# A minibinder against a BamE domain-containing protein

The binder covers a surface of short strands and loops on an outer membrane protein assembly factor BamE domain-containing protein. This surface mixes aromatic rings, methionines and small residues with a few charged side chains.

Target sequence: MIGSMKTLFMAVVMTAMVGCATVGKDFATHNVDQIQIGETTRADIQEMFGEPWRTGIEDGKRTWTYGKYKWSAFGDAETTDLVVRFNQDGTVSSYVYNTTE

The binder has 64 residues in three helices, and it starts as: SEEAEMRAMAEKNAKQIIKVLPTREELKEALDNLQYDIDNAGSDKERRAYTILYEILEEHLDNQ

Structure prediction before any mutation:
């Protein structure tokens, strides 16, 4: 009896001691495959993902960027980001979605 | 060479972070989050790893 109880306790404690640096904000990555180039609008993107982390202009097109970035002491950084580029009429021109897992 | 491996990992991670967080505001947020992890590190090794990354990102911020 004694060994089984101590083993379970140790497993829980070990899990709680891992720390990670996190920058950026979570966003609804499951909505990315619903983006339709030339049809999805800026308002649709706002509804799907919320306020962008950053806005800008790339090649004369307005961009919205969403990102969450996570670094751990003992492993590779995990990054997830989405950059959406808009046409002048407010529809999506293109997007880039990257994740390292 | 444990220190060298730590630096190589931090350089790799910093490069990826800088690529996707190019603004001063975003980098400052990353530095703040890293400072929290430095202060709460569970070991000297963890603290050193976070500190190396902090230094790399801070140097980049100062050069903007």
């Amino acid at each position: 009896m004694i060994g089984s109880m101590k083993t379970l306790f140790m497993a829980v404690v070990m899990t709680a001691m891992v720390g990670c640096a996190t920058v950026g904000k979570d966003f609804a990555t499951h909505n990315v495959d619903q983006i339709q180039i030339g049809e999805t609008t800026r308002a649709d993107i706002q509804e799907m993902f919320g306020e962008p982390w950053r806005t800008g202009i790339e090649d004369g097109k307005r961009t919205w960027t969403y990102g969450k970035y996570k670094w751990s002491a003992f492993g590779d950084a995990e990054t997830t980001d989405l950059v959406v580029r808009f046409n002048q009429d407010g529809t999506v021109s293109s997007y880039v979605y990257n994740t390292t897992e | 060479s444990e220190e060298a491996e730590m630096r190589a990992m931090a350089e790799k991670n910093a490069k990826q972070i800088i690529k996707v967080l190019p603004t001063r505001e975003e980098l400052k947020e990353a530095l703040d989050n890293l400072q929290y992890d430095i202060d709460n590190a569970g070991s000297d090794k963890e603290r050193r790893a976070y500190t190396i990354l902090y230094e790399i990102l801070e140097e980049h911020l100062d050069n903007q």

Structures and outcomes alike come from computation, not from laboratory measurement. Each mutant is built on, and compared with, the best design so far, called the reference. All mutations are in the binder.

## The aromatic and aliphatic center

The A30->F/K45->F/A49->G mutant's affinity for the target is estimated to be higher than that of the starting design. The start has no reliably modelled pose, but the mutant does. F30 in helix 2 rests on target A21, V23 and W71, while in helix 3, F45 meets target F74 and G49 grazes target A73. The two new rings plausibly supply hydrophobic surface that alanine and lysine could not, though the three contributions cannot be separated. This mutant becomes the reference.

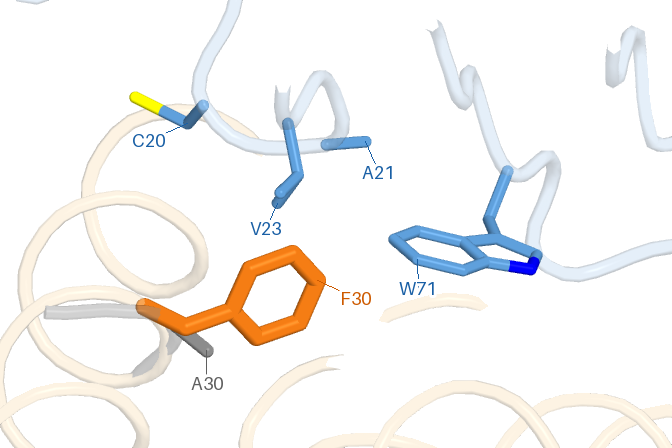
A30->F near target C20, A21, V23 and W71, with the old binder laid onto the new pose, the old side chain gray, the new one orange and target residues blue. These views use one predicted model apiece and draw its polar contacts as dashes; some don't hold up in repeat predictions, and the text doesn't count them.

According to the structural model, I17->L decreases binding to the target. I17 in helix 1 lies against target W71, and with leucine the binder can no longer be placed with confidence. The two side chains are the same size, so the position of the branch probably matters for fitting the indole ring.

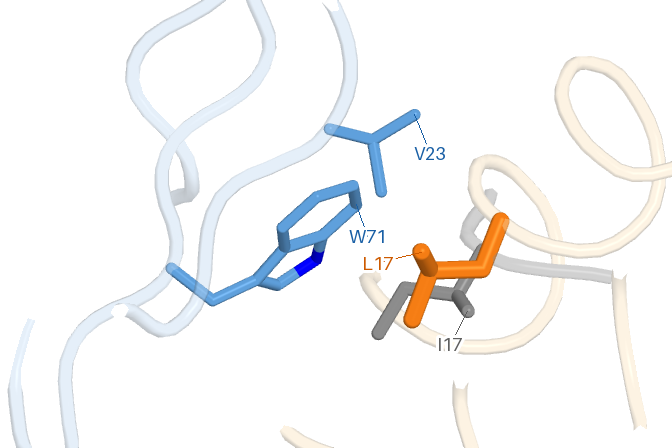
I17->L beside target V23 and W71.

Q16->M/V20->D is predicted to lower affinity sharply, and the pose becomes uncertain. In helix 1 of the reference, Q16 hydrogen-bonds to and packs against target W71. V20 sits among target W53, Y69 and W71, with a backbone hydrogen bond to target R54. Burying a carboxylate among these rings is likely costly, although methionine also gives up the hydrogen bond at position 16.

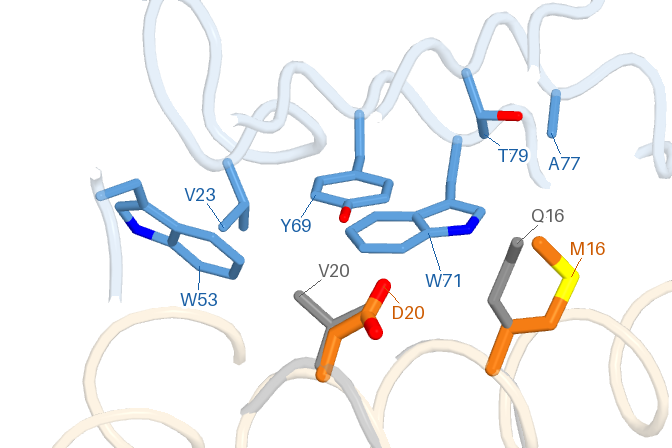
V20->D and Q16->M laid onto the earlier pose, near target W53, Y69, W71 and T79.

Modelled binding deteriorates after Q16->N/L34->V, and no dependable pose remains. Asparagine keeps the amide of Q16 but may be too short to reach target W71. L34 has no steady target contact, so any effect of valine, a poorer helix former, may come through helix 2 itself.

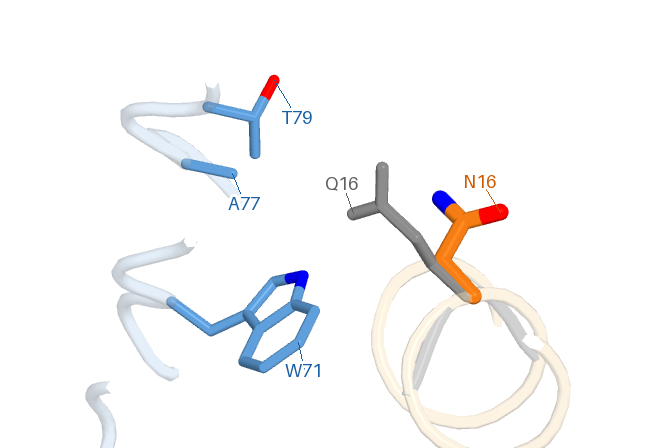
Q16->N laid onto the earlier pose, near target W71, A77 and T79.

Versus the reference, I17->L/L34->V/D37->F is probably a much weaker binder. Its placement is unresolved. It repeats the unfavorable leucine at 17 and the valine at 34, and puts a large ring where D37 of helix 2 meets target C20. The drop exceeds that of I17->L alone, suggesting that at least one helix 2 mutation adds to it.

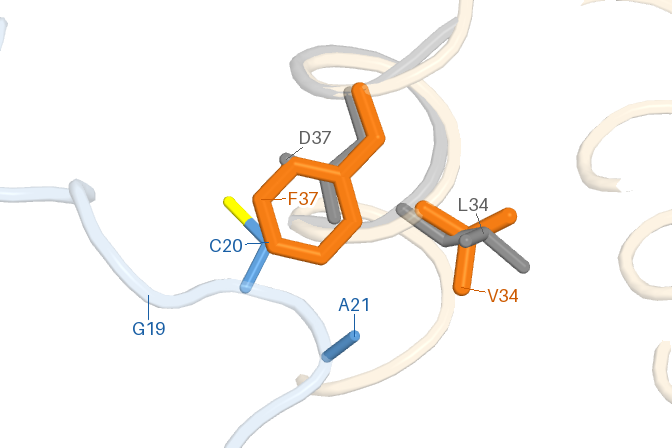
D37->F and L34->V laid onto the earlier pose, near target G19, C20 and A21.

Affinity with L21->F is estimated to fall below that of the reference. L21, in the loop after helix 1, leans on target V23, whereas the mutant has no well-defined pose. Phenylalanine is also hydrophobic, so its wider, rigid shape is the likelier problem.

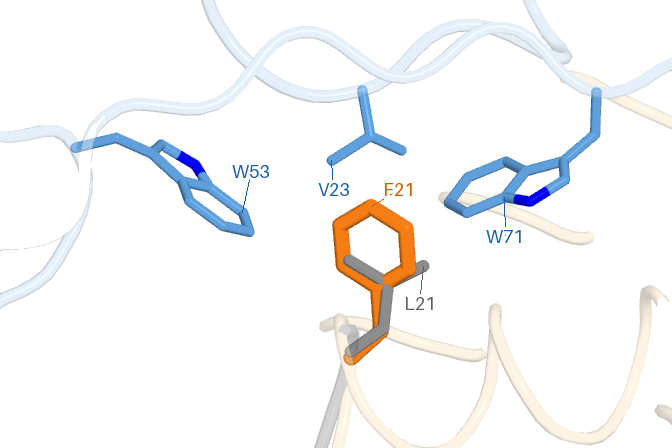
L21->F laid onto the earlier pose, near target V23, W53 and W71.

In the model, V20->M/N33->V/D37->F greatly decreases binding and leaves the docking uncertain. A long, flexible chain replaces the compact valine among the target's aromatic rings. In helix 2, N33 only brushes target C20 and D37 packs against it. Making both hydrophobic does not rescue this mutant, but the loss cannot be assigned to one site.

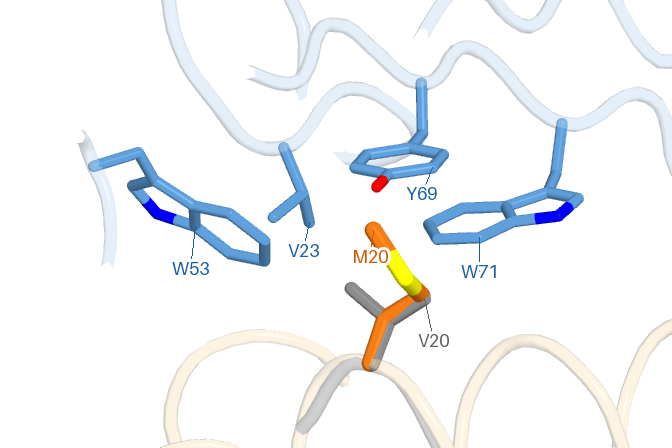
V20->M laid onto the earlier pose, near target V23, W53, Y69 and W71.

The predicted effect of V20->M/L21->F/Y36->A is a steep drop in affinity. No convincing pose emerges. Two neighbors that face the target's aromatic cluster and its V23 grow larger, while helix 2 loses a tyrosine that only skims target C20. The result is worse than with L21->F alone, so V20->M, Y36->A or both probably contribute.

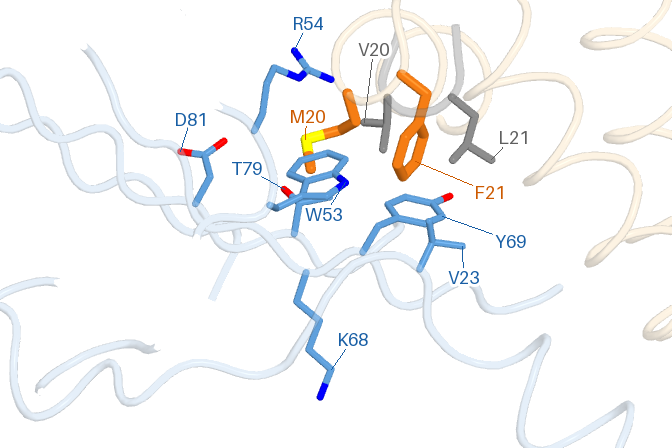
V20->M and L21->F near target V23, W53, R54 and Y69.

## Helix 3 and the target loop after W71

Computed binding worsens after G49->K. G49 makes only glancing contact with target A73, and with lysine the pose is no longer secure. Glycine may leave the clearance that helix 3 needs to approach this loop, which a long, charged side chain would take away.

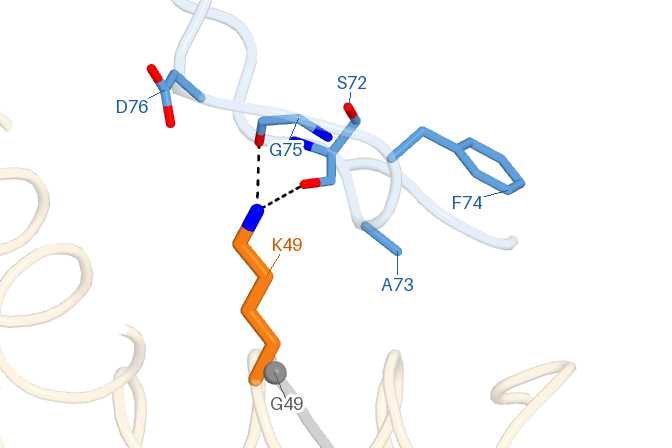
G49->K beside target S72, A73, F74, G75 and D76.

Against the reference, the Y50->W mutant is probably the stronger binder by a wide margin. Y50 in helix 3 packs against target S72 and A73. Tryptophan keeps both and also reaches target C20 and A21, although binder D37 loosens its contact with that cysteine. The broader ring seems well suited to spanning two target segments whose small side chains leave it room. This mutant is the new reference.

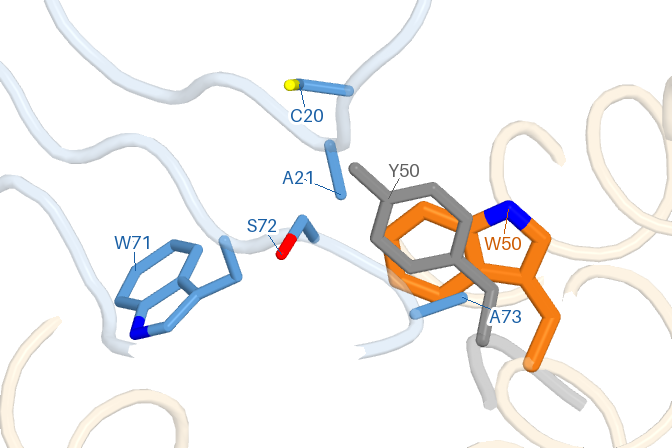
Y50->W near target C20, A21, W71, S72 and A73.

The affinity of P22->Q/D37->V/W50->A is estimated to be far below that of the reference. Alanine at 50 keeps only a faint contact with target A73, the pose shifts, and binder M9 leaves target F74. Some contacts grow: Q22 in the binder's loop packs on target R54, which proline only grazed, V37 meets target G19, and Q16 hydrogen-bonds to target T79. These apparently cannot replace the indole, though the loss of proline's rigidity may also contribute.

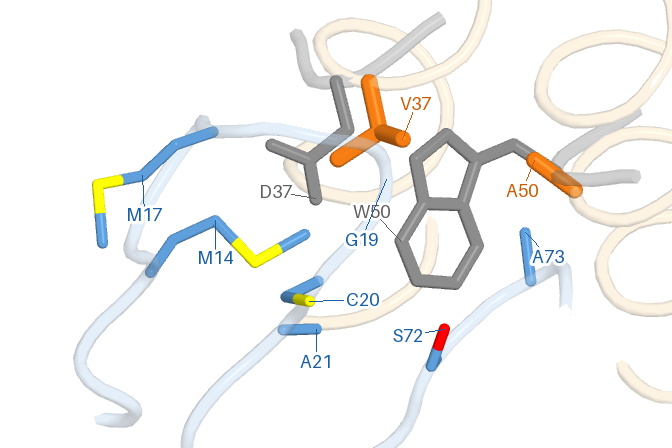
W50->A and D37->V near target G19, C20, A21, S72 and A73.

## Helices 1 and 2 along the target strands

The model has I17->F/E26->D/E29->N strongly decreasing binding, with no trustworthy pose. Phenylalanine may crowd target W71, where isoleucine fits. In helix 2, the shorter aspartate may strain the salt bridge from E26 to target R54, while E29 has no steady contact to lose. These effects are not separated.

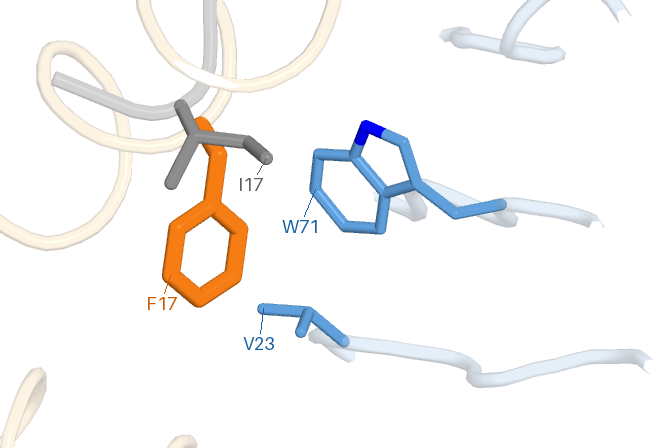
I17->F beside target V23 and W71.

Q16->L/D37->N is expected to raise affinity. L16 still packs on target W71 without glutamine's hydrogen bond, so that bond appears dispensable. N37 hydrogen-bonds to the backbone of target C20, which D37 only brushed, and an amide can donate such a bond where a carboxylate cannot. Helix 1 also gains contacts, with M6 on target F74, M9 on target D76, and a salt bridge from K12 to that aspartate. Neither mutation is tested alone, and both carry forward into the reference.

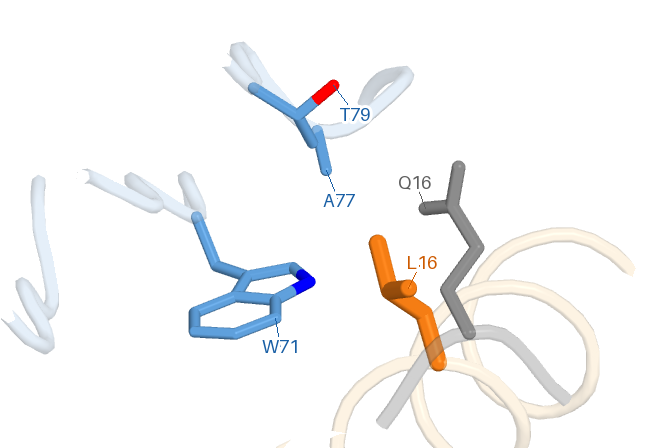
Q16->L near target W71, A77 and T79.

Predicted binding remains comparable after E29->D/E46->N. In helix 3, N46 packs on target A73 as glutamate did, suggesting that this contact needs no charge. D29 gives up the contact that E29 now makes with target M14. Binder L21 also leaves that methionine, and N33 leaves target A16, so these contacts may contribute little. The reference is unchanged.

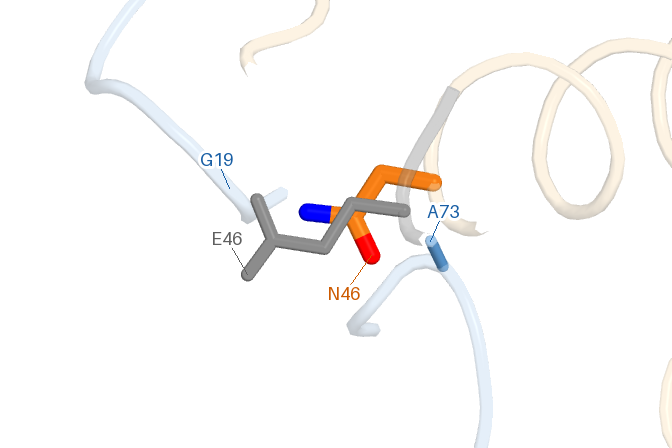
E46->N near target G19 and A73.

Compared with the reference, I17->T/V20->W/G49->S is probably much the weaker binder. The model cannot settle on a pose. Threonine keeps isoleucine's branching but offers target W71 a smaller, more polar surface. Tryptophan is likely too bulky for valine's place by target W53 and Y69, and serine adds a side chain close to target A73. Any of the three could be responsible.

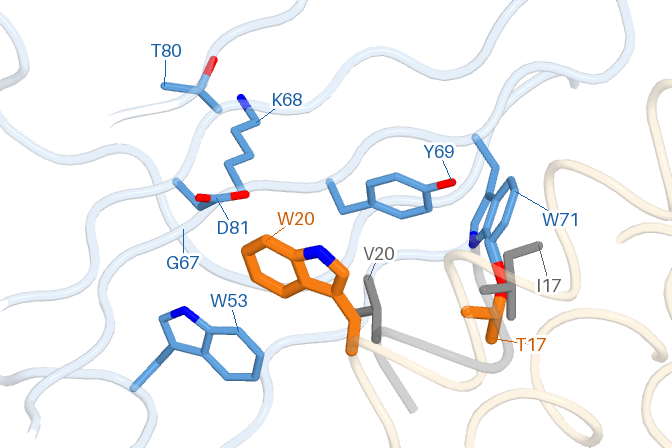
V20->W and I17->T near target W53, K68, Y69 and W71.

The F30->L mutant's affinity is estimated to be lower than the reference's. F30 packs against target M14, A21, V23 and W71, whereas leucine retains just a light touch on target A21. This single mutation suggests that the site needs the ring's size and reach as well as its hydrophobicity.

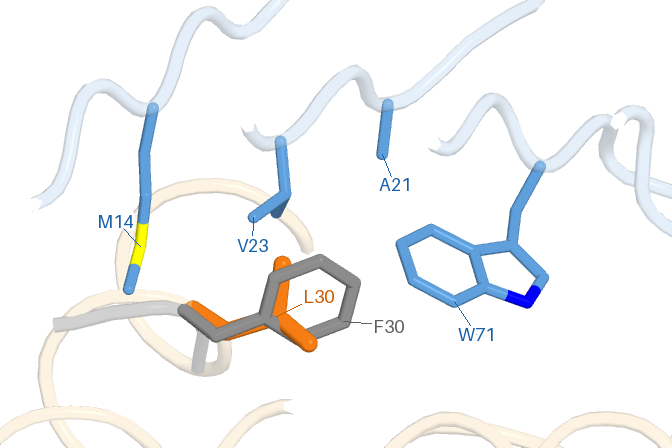
F30->L among target M14, A21, V23 and W71.

## Helix 1 and its adjoining loop

According to the model, N13->H/L34->Y/E46->M greatly reduces binding, and the binder's position becomes doubtful. N13 in helix 1 packs on target W71 and hydrogen-bonds to the backbone of target G75, a geometry histidine may not reproduce. Tyrosine adds bulk where L34 just reaches target A21, and methionine replaces the glutamate on target A73. Position 46 accepted asparagine, but that does not establish how methionine fares.

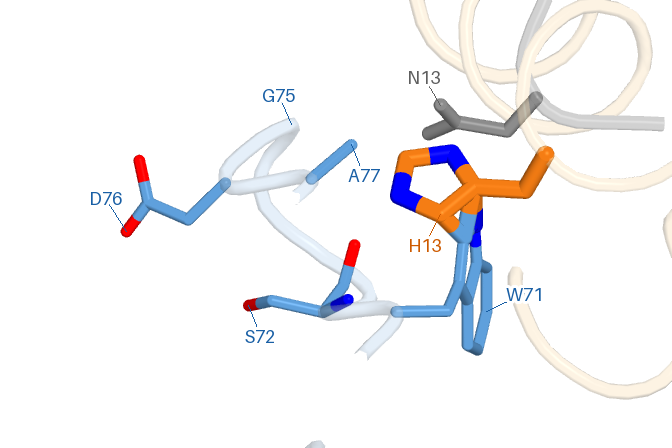
N13->H near target W71, S72, G75 and D76.

K12->A/L21->I lowers the predicted affinity. Alanine removes the salt bridge to target D76, and binder M9 loses its contact there too. I21 keeps target V23 but not target M14. Since E29->D/E46->N shed that same contact without evident cost, the salt bridge is the likelier cause, though it is not isolated.

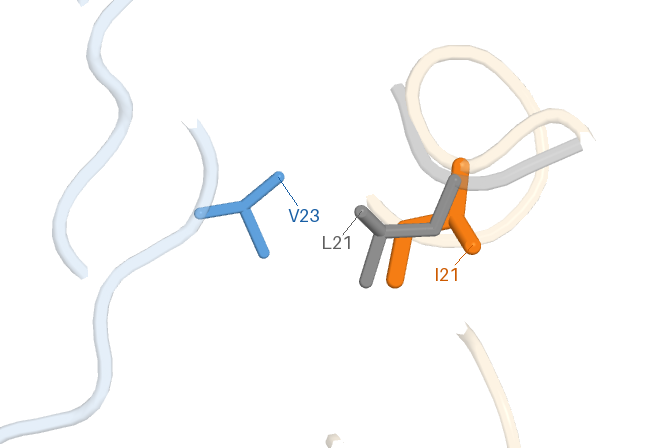
L21->I beside target V23, with the old binder laid onto the new pose.

Modelled binding deteriorates severely after M6->V/V20->N/L21->G, leaving no credible pose. Valine shortens the side chain that reaches target F74, asparagine puts a polar group against target W53 and Y69, and glycine removes the side chain resting on target M14 and V23. The combined loss of hydrophobic packing is a plausible explanation.

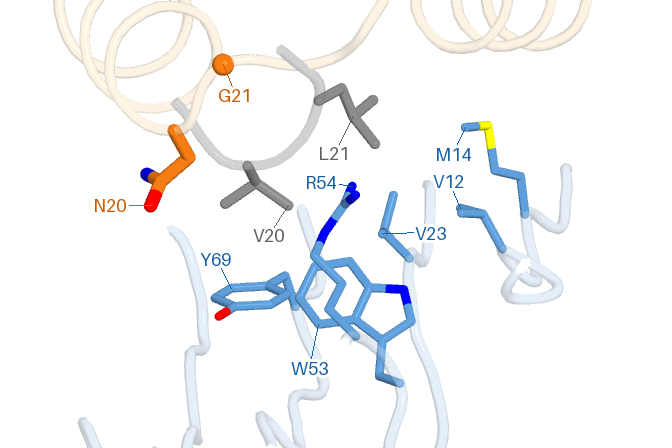
V20->N and L21->G laid onto the earlier pose, near target M14, V23, W53 and Y69.

## The whole interface

The best design carries Q16->L/A30->F/D37->N/K45->F/A49->G/Y50->W. It has a confidently modelled interface and is predicted to bind far better than the start.

Final sequence: SEEAEMRAMAEKNAKLIIKVLPTREELKEFLDNLQYNIDNAGSDFERRGWTILYEILEEHLDNQ

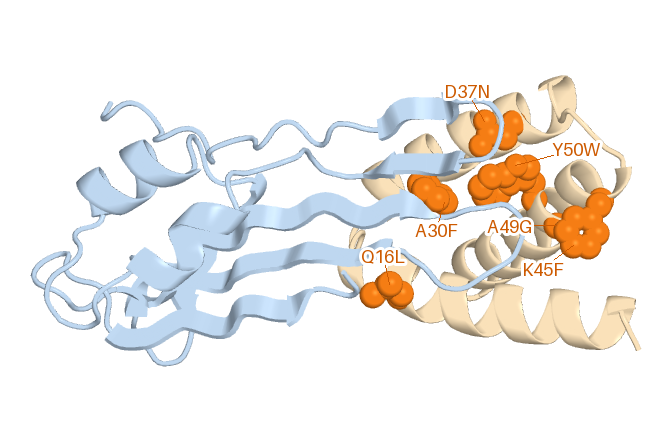
The final complex, with the target pale blue, the binder pale orange and side chains that differ from the start as orange spheres.

The predictions favor large aromatic side chains at two binder positions: F30 against target M14, A21, V23 and W71, and W50 across target C20, A21, S72 and A73. Around these they favor aliphatic residues of particular shapes, with I17 on target W71 and L21 on target V23. V20 also looks worth keeping by target W53 and Y69, since every mutant that replaces it fares far worse, although each carries other mutations.

Support for the remaining positions comes from grouped mutations and modelled contacts. Binder L16 adds packing on target W71, and M6, M9 and F45 cover target F74. The favored polar contacts run from binder N13 and N37 to the backbone of target G75 and C20, from K12 to target D76, and from E26 to target R54. Binder positions 29 and 46 tolerate at least modest changes.

The predictions argue against shrinking the rings at binder positions 30 and 50, swapping I17 even for leucine, enlarging L21 to phenylalanine, putting polar or bulky residues at 20, or placing a long side chain such as lysine at G49.